# Substitutions in a minibinder against a Microbacterium PadR family transcriptional regulator

Target, a PadR family transcriptional regulator from Microbacterium: MEHLTPTAHTILGYVASHARSGYEIRQAAARNPFWGISDGQLYPQLRVLADAGLIAADGEEGPRGKTVWQVTPTGRQALEEWLWQDSPPVAIRDENLVKLLFAARLDPGIARALVQERMAHFTSFLSHVESVAPASTWSEDERNAAGAVPELVRDYGVEYARTALAWCERVLATLDGER

Starting minibinder: MITIEDEDDLAEFLYMQGSDEEFNAAADELIKSLGLKLSREELRRQMEEADRKAKNHPMIELPDDPHREFLRSLLSQ

Co-folded model of the target and the binder:
């Protein structure tokens, strides 16, 4: 229990908000582009949580006939303990940005290429975040269980990507104006 | 014969195995049920490739998930 990964705790959180299948957890997780969960992480961690007694199959088939998981009282307690723990500081390791610090004075062509790479990344990022179904398409039960914060997290991802793209445009304009 | 209708069924079937023995049995059943033209060893190799790709895409969401692309490739055979 004290050895659960942050990803396992995140999955536990999605199950605790209301009973969910693995499919529904993937849908919920898409709203937070800063903590992606792949199929290769999700399903093994569901097994870990179930074996630890933190979640259990509720015995009914959900949409599409998938296993539906629900939180146990022990799982709720574990989630609450994790939520009260201090979070590590945000760690950003952005090699593209570090390279860009030095590139323009060495070769403006390298600098432009780094910015274009960055724009491609954030264009893709924005496309994925915008493809997430908006809260207006949720059932009333889903909205009541989740509250307003998940949509705000999605909006933060959108704003993050748009800010990064606008910044890239400013860098390109600056590079074009030098000399 | 198992019923696999989409990538989520497939992921649940393949990735929730708790031991190598459970995985081997599930993989053999999947290969037979879907009529896949690959060995269990090759299936494992493709899963490992998807794992490696996933480590290189930390912020990529559902459509670009390498694990999901791998699962989709199994269903398209």
């Amino acid at each position: 229990m004290e050895h659960l990964t942050p990803t396992a705790h995140t999955i536990l959180g999605y199950v605790a908000s209301h009973a969910r299948s693995g499919y529904e957890i993937r849908q919920a997780a898409a709203r937070n582009p800063f903590w992606g969960i792949s199929d290769g992480q999700l399903y093994p961690q569901l097994r870990v949580l179930a074996d630890a007694g933190l979640i259990a199959a509720d015995g009914e088939e959900g949409p599409r006939g998938k296993t539906v998981w629900q939180v146990t009282p022990t799982g709720r307690q574990a989630l609450e303990e994790w939520l009260w723990q201090d979070s590590p500081p945000v760690a950003i390791r952005d090699e593209n940005l570090v390279k860009l610090l030095f590139a323009a004075r060495l070769d403006p062509g390298i600098a432009r290429a780094l910015v274009q790479e960055r724009m491609a990344h954030f264009t893709s990022f924005l496309s994925h975040v915008e493809s997430v179904a908006p809260a207006s398409t949720w059932s009333e039960d889903e909205r009541n269980a989740a509250g307003a914060v998940p949509e705000l997290v999605r909006d933060y991802g959108v704003e993050y990507a748009r800010t990064a793209l606008a910044w890239c445009e400013r860098v390109l304009a600056t590079l074009d104006g030098e000399r | 014969m198992i019923t696999i209708e989409d990538e989520d069924d497939l992921a649940e079937f393949l990735y929730m195995q708790g031991s190598d023995e459970e995985f081997n049995a599930a993989a053999d059943e999947l290969i037979k049920s879907l009529g896949l033209k690959l060995s269990r060893e090759e299936l494992r190799r493709q899963m490992e490739e998807a794992d490696r790709k996933a480590k290189n895409h930390p912020m990529i969401e559902l459509p670009d998930d390498p694990h999901r692309e791998f699962l989709r490739s199994l269903l398209s055979q």

All structures and effects on binding described here are computed predictions rather than measurements.

## Mutant 1

When tyrosine 15 to phenylalanine, methionine 59 to histidine and isoleucine 60 to valine are introduced, the complex is predicted to be about as tight as with the starting design. In helix 1, Phe15 still lies against target Gly40 but exchanges Pro44 for Asp39 and Tyr43, suggesting that the hydroxyl is dispensable. In the binder's loop, His59 remains peripheral and Val60 reaches target Phe125. The starting design remains the baseline.

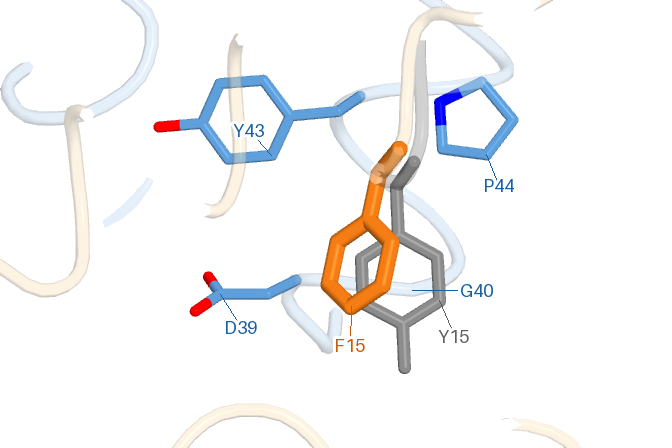
Tyrosine 15 to phenylalanine, with the old side chain in gray, the new one in orange and target Asp39, Gly40, Tyr43 and Pro44 in blue. In every panel, a dashed line is a polar contact in that particular model; a bond that most other predictions lack is treated as absent in the text.

## Mutant 2

If aspartate 9 is changed to histidine, binding is expected to be better. This helix 1 position loses its salt bridge to target Lys66 but still rests against it, while binder Glu12 gains packing and a backbone hydrogen bond with target Thr67. Removing a charge from this very acidic stretch may let the helix settle more favorably. His9 joins the baseline.

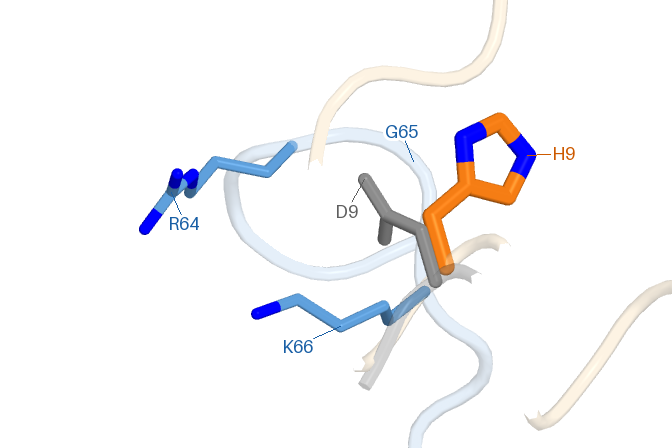
Aspartate 9 to histidine, beside target Arg64, Gly65 and Lys66.

## Mutant 3

In terms of predicted binding, aspartate 65 to tryptophan is a large step backward from the baseline. The loop residue Asp65 forms a salt bridge with target Arg26, touches Ser38 and hydrogen bonds to the backbone of Asp39, despite their like charges. Tryptophan merely leans on Arg26, and its bulk apparently cannot replace these polar interactions. Asp65 is retained.

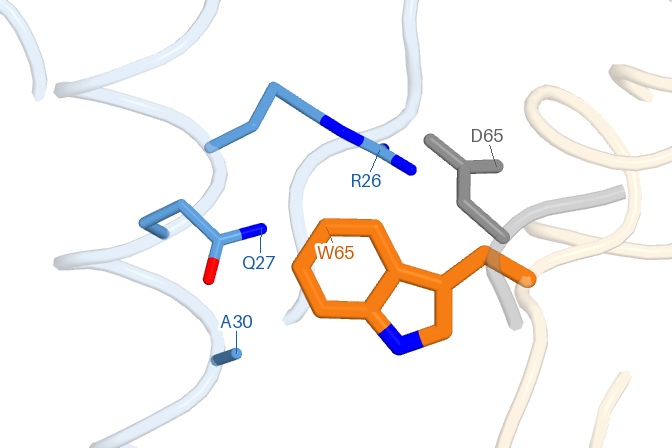
Aspartate 65 to tryptophan near target Arg26, Gln27 and Ala30, with the old binder laid onto the new pose.

## Mutant 4

Combining aspartate 65 to isoleucine, histidine 67 to phenylalanine and arginine 68 to isoleucine sharply reduces predicted binding. In the baseline, Asp65 and the helix 4 residues His67 and Arg68 surround target Asp39, with Arg68 supplying a salt bridge. The mutant cannot be placed reliably and is discarded. Hydrophobic side chains probably suit this charged patch poorly, although no single substitution can be blamed.

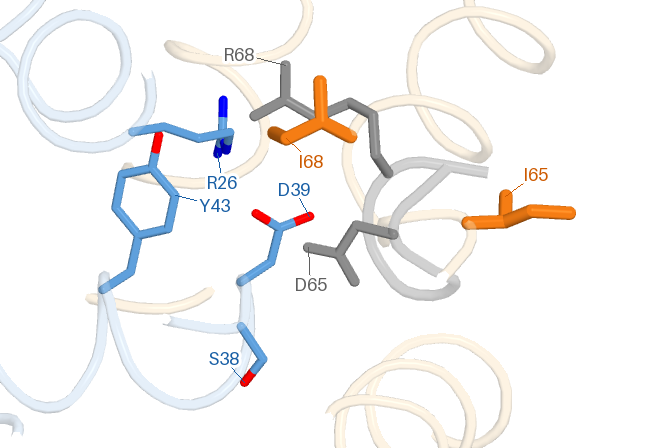
Arginine 68 to isoleucine and aspartate 65 to isoleucine, with target Arg26, Ser38, Asp39 and Tyr43.

## Mutant 5

With aspartate 65 to lysine on the binder, modelled affinity decreases relative to the baseline. Lys65 makes no persistent target contact, plausibly because target Arg26 repels it. Binder Asp64 pairs with Arg26 instead, which may explain why the loss is smaller than with tryptophan. The baseline is unchanged.

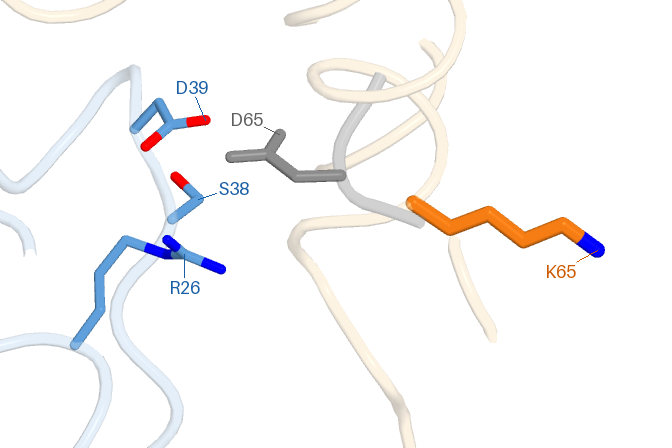
Aspartate 65 to lysine, with target Arg26, Ser38 and Asp39.

## Mutant 6

Taken together, histidine 9 to tryptophan, glycine 18 to tryptophan and methionine 59 to leucine amount to a large predicted loss for binding. Beforehand, His9 lies against target Lys66, while in the binder's loops Gly18 grazes target Arg47 and Met59 has no lasting partner. The large rings may crowd the interface, but the mutant has no dependable pose in which to check this. None is kept.

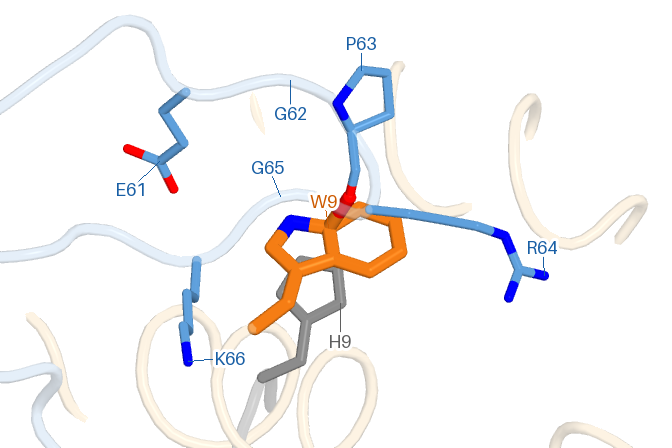
Histidine 9 to tryptophan, beside the target segment from Glu61 to Lys66.

## Mutant 7

When tyrosine 15 to alanine, methionine 59 to arginine and aspartate 65 to alanine are introduced, the predicted complex is far weaker. Its arrangement is uncertain, but the alanines remove both the ring that covers target Asp39, Gly40 and Tyr43 and the carboxylate that pairs with target Arg26. Either loss could matter, as could the new charge at binder position 59. The baseline stands.

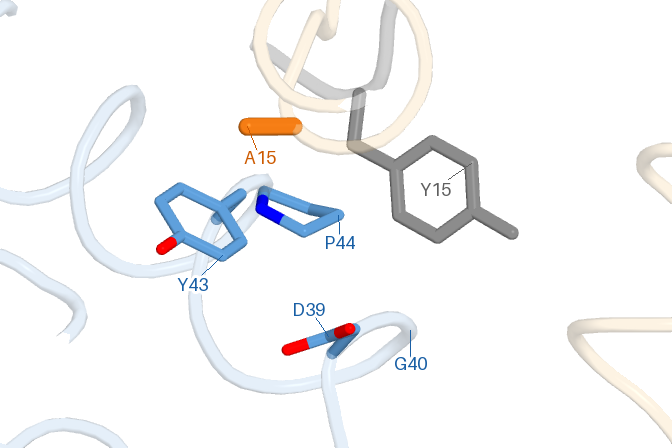
Tyrosine 15 to alanine near target Asp39, Gly40, Tyr43 and Pro44, with the mutant laid onto the earlier design's pose.

## Mutant 8

If aspartate 51 is changed to asparagine, binding is expected to be comparable to the baseline. Asp51, in helix 3, has no stable contact, and Asn51 only brushes target Gly40, so the charge here seems to matter little. The substitution is not adopted.

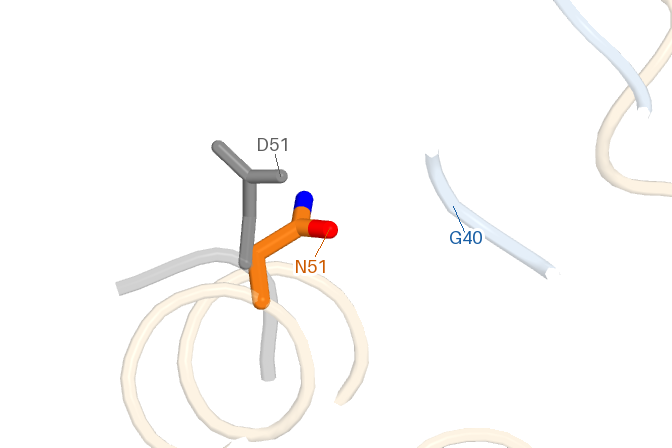
Aspartate 51 to asparagine, with target Gly40.

## Mutant 9

For predicted binding, the combination of glutamate 61 to phenylalanine, histidine 67 to asparagine and arginine 68 to tyrosine is a step backward. In the binder's loop, Phe61 extends the packing on target Phe125 to Ala30, Pro33 and His128, and binder Asn67 hydrogen bonds to the backbone of target Asp39. However, Tyr68 lies against target Tyr23 without replacing the salt bridge to Asp39, and binder Asp65 loses its hold on target Ser38 and Asp39. These polar losses may outweigh the added packing, and the mutant is set aside.

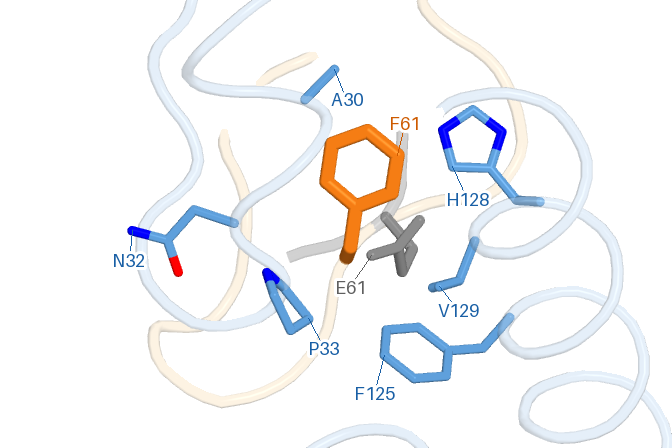
Glutamate 61 to phenylalanine, among target Ala30, Pro33, Phe125 and His128.

## Mutant 10

The joint effect of histidine 9 to aspartate, glutamate 61 to tryptophan and histidine 67 to asparagine is to reduce computed binding. Trp61 rests on target His128 instead of Phe125, and Asn67 hydrogen bonds to target Ser38 and the Gly40 backbone. Asp9 regains its salt bridge to target Lys66, but binder Glu12 loses its packing on target Thr67. Undoing the substitution of mutant 2 probably contributes, and the baseline is kept.

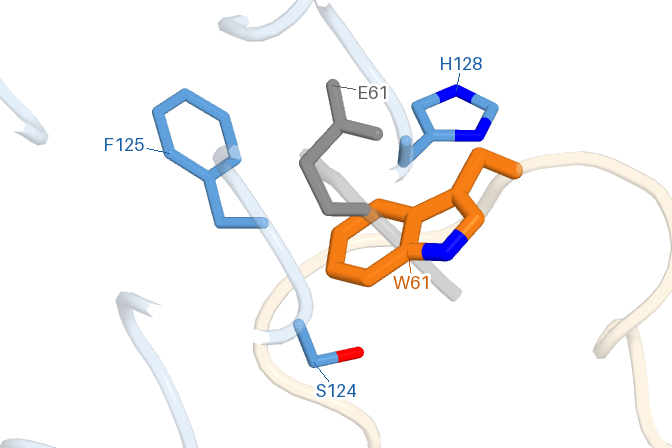
Glutamate 61 to tryptophan near target Ser124, Phe125 and His128, with the old binder laid onto the new pose.

## Mutant 11

With arginine 68 to glutamate on the binder, predicted affinity falls far below the baseline. No reliable bound arrangement emerges. Although Arg68 sits near the positive target Arg26, it forms a salt bridge with Asp39, which glutamate would be expected to repel. That pairing appears to be the more important interaction, and Arg68 stays.

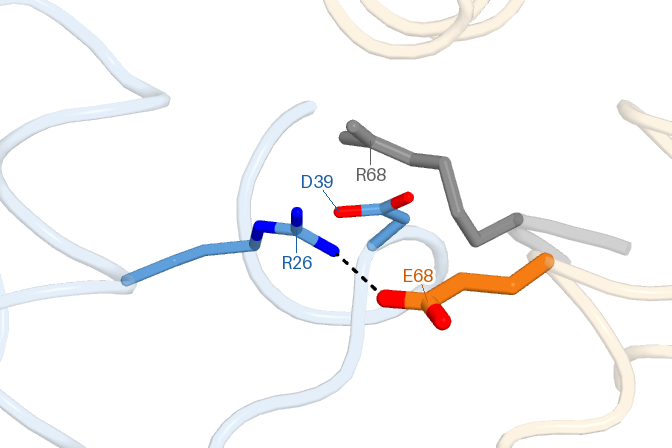
Arginine 68 to glutamate, with target Arg26 and Asp39.

## Mutant 12

As a set, histidine 9 to methionine, glutamate 12 to tryptophan and glutamate 61 to leucine represent a severe loss for modelled binding. The mutant's placement is unresolved, and it is dropped. In helix 1, Glu12 lies against target Tyr43 and hydrogen bonds to the side chain and backbone of Thr67, a network tryptophan is unlikely to reproduce. Disturbing the contacts of His9 with target Lys66 and of Glu61 with target Phe125 may also contribute.

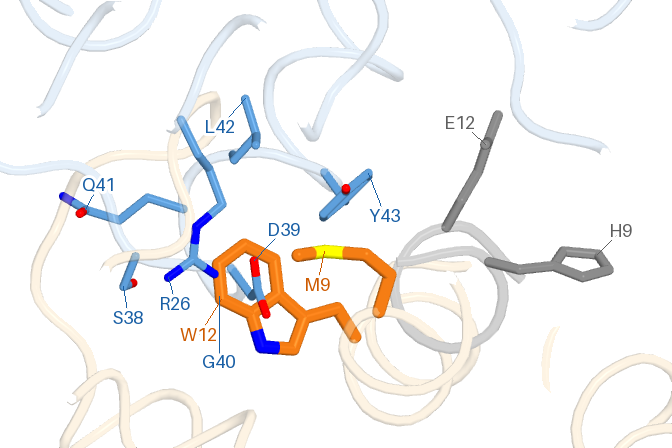
Glutamate 12 to tryptophan and histidine 9 to methionine, with target Arg26 and Ser38 through Tyr43, and the mutant laid onto the earlier design's pose.

## Mutant 13

When glutamate 12 to glutamine, methionine 16 to tyrosine and histidine 67 to leucine are introduced, the complex is predicted to be much weaker. Gln12 hydrogen bonds to the backbone of target Gly62 and Gly65 instead of Thr67. Just beyond helix 1, Tyr16 keeps methionine's packing on target Tyr43, Leu46, Arg47 and Trp69 and bonds to the target's Glu61, but loses the backbone hydrogen bond to Arg47. Leu67 retains contact only with target Asp39, whose backbone bond to binder Asp65 disappears. The new contacts seem poor replacements for the old, and the baseline is unchanged.

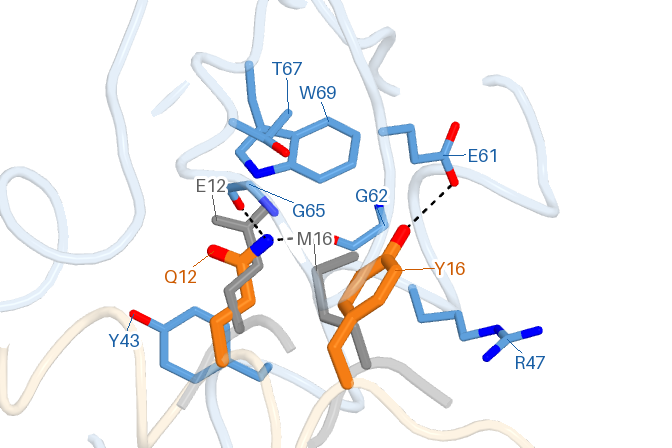
Methionine 16 to tyrosine and glutamate 12 to glutamine, with target Tyr43, Arg47, Glu61, Thr67 and Trp69.

## Mutant 14

If aspartate 51 to asparagine, histidine 57 to asparagine and glutamate 61 to asparagine are made together, binding is expected to be better. Asn61 leaves target Phe125 to pack against and hydrogen bond with His128, and its backbone bonds to target Arg26. Binder Met59 now covers target Phe125, and binder Ile60 meets target Ser38. Asn51 makes little difference alone and the loop residue Asn57 has no regular contact, so Asn61 is a plausible contributor, though it is not tested separately. All three enter the baseline.

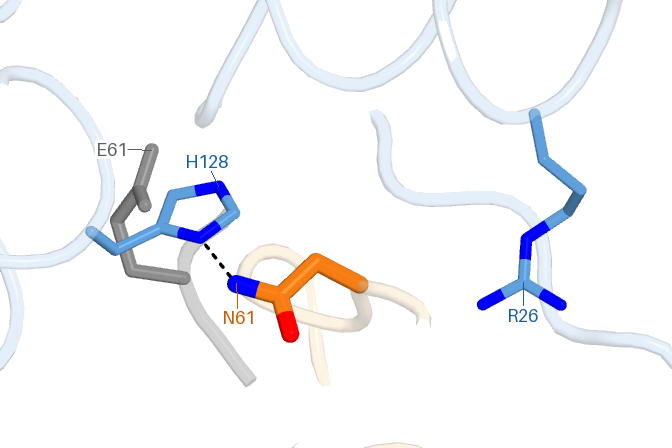
Glutamate 61 to asparagine near target Arg26 and His128, with the old binder laid onto the new pose.

## Mutant 15

In terms of predicted binding, lysine 32 to glutamate, proline 63 to alanine and histidine 67 to asparagine together improve on the baseline. Glu32, in helix 2, does not engage the target, Ala63 in the loop only skims target His128, and Asn67 keeps contact with target Asp39 but not Gly40. These contacts do not explain the gain. Nearby, binder Asn61 moves from target His128 to a hydrogen bond with the Ala29 backbone, and binder Ile60 reaches target Gly36, so removing proline may let the loop reseat. All three are carried forward.

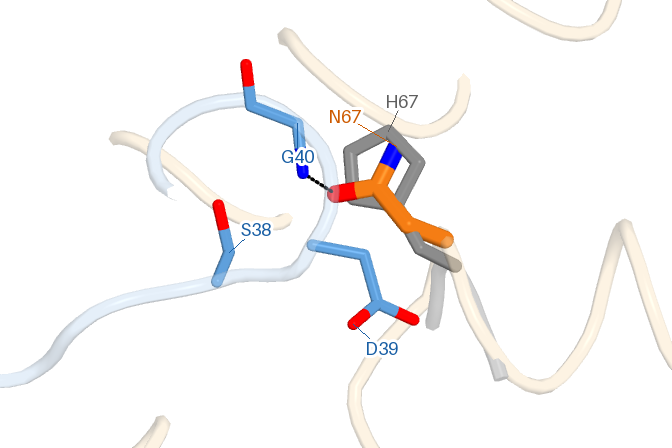
Histidine 67 to asparagine, with target Ser38, Asp39 and Gly40.

## Final design

Mutant 15 is the best design overall, with far better predicted binding than the start. It carries His9, Glu32, Asn51, Asn57, Asn61, Ala63 and Asn67.

Final sequence: MITIEDEDHLAEFLYMQGSDEEFNAAADELIESLGLKLSREELRRQMEEANRKAKNNPMINLADDPNREFLRSLLSQ

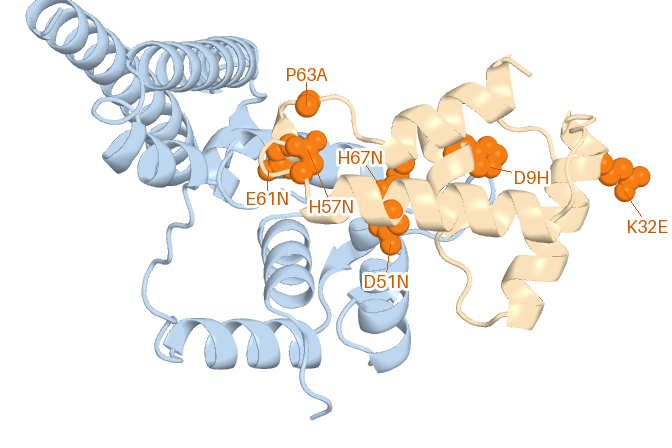
The final complex, with the target in pale blue, the binder in pale orange and side chains that differ from the start as orange spheres.

## What the predictions favor

Around binder helix 1, the predictions favor histidine over aspartate at position 9, beside target Lys66. The best designs keep glutamate at 12 for hydrogen bonds to target Thr67, an aromatic ring at 15 over target Gly40 and Tyr43, and methionine at 16 against target Leu46, Arg47 and Trp69, although these positions are varied only in combination.

The clearest preferences are for binder Asp65 and Arg68, at the charged patch formed by target Arg26 and Asp39. Asparagine appears to suit position 61, where it finally bonds to the backbone of target Ala29, Asn32, Trp35 and Ile37, and position 67 accommodates histidine or asparagine. The predictions argue against reversing the charge at 65 or 68, making that region hydrophobic, or adding aromatic bulk at the expense of existing hydrogen bonds and salt bridges.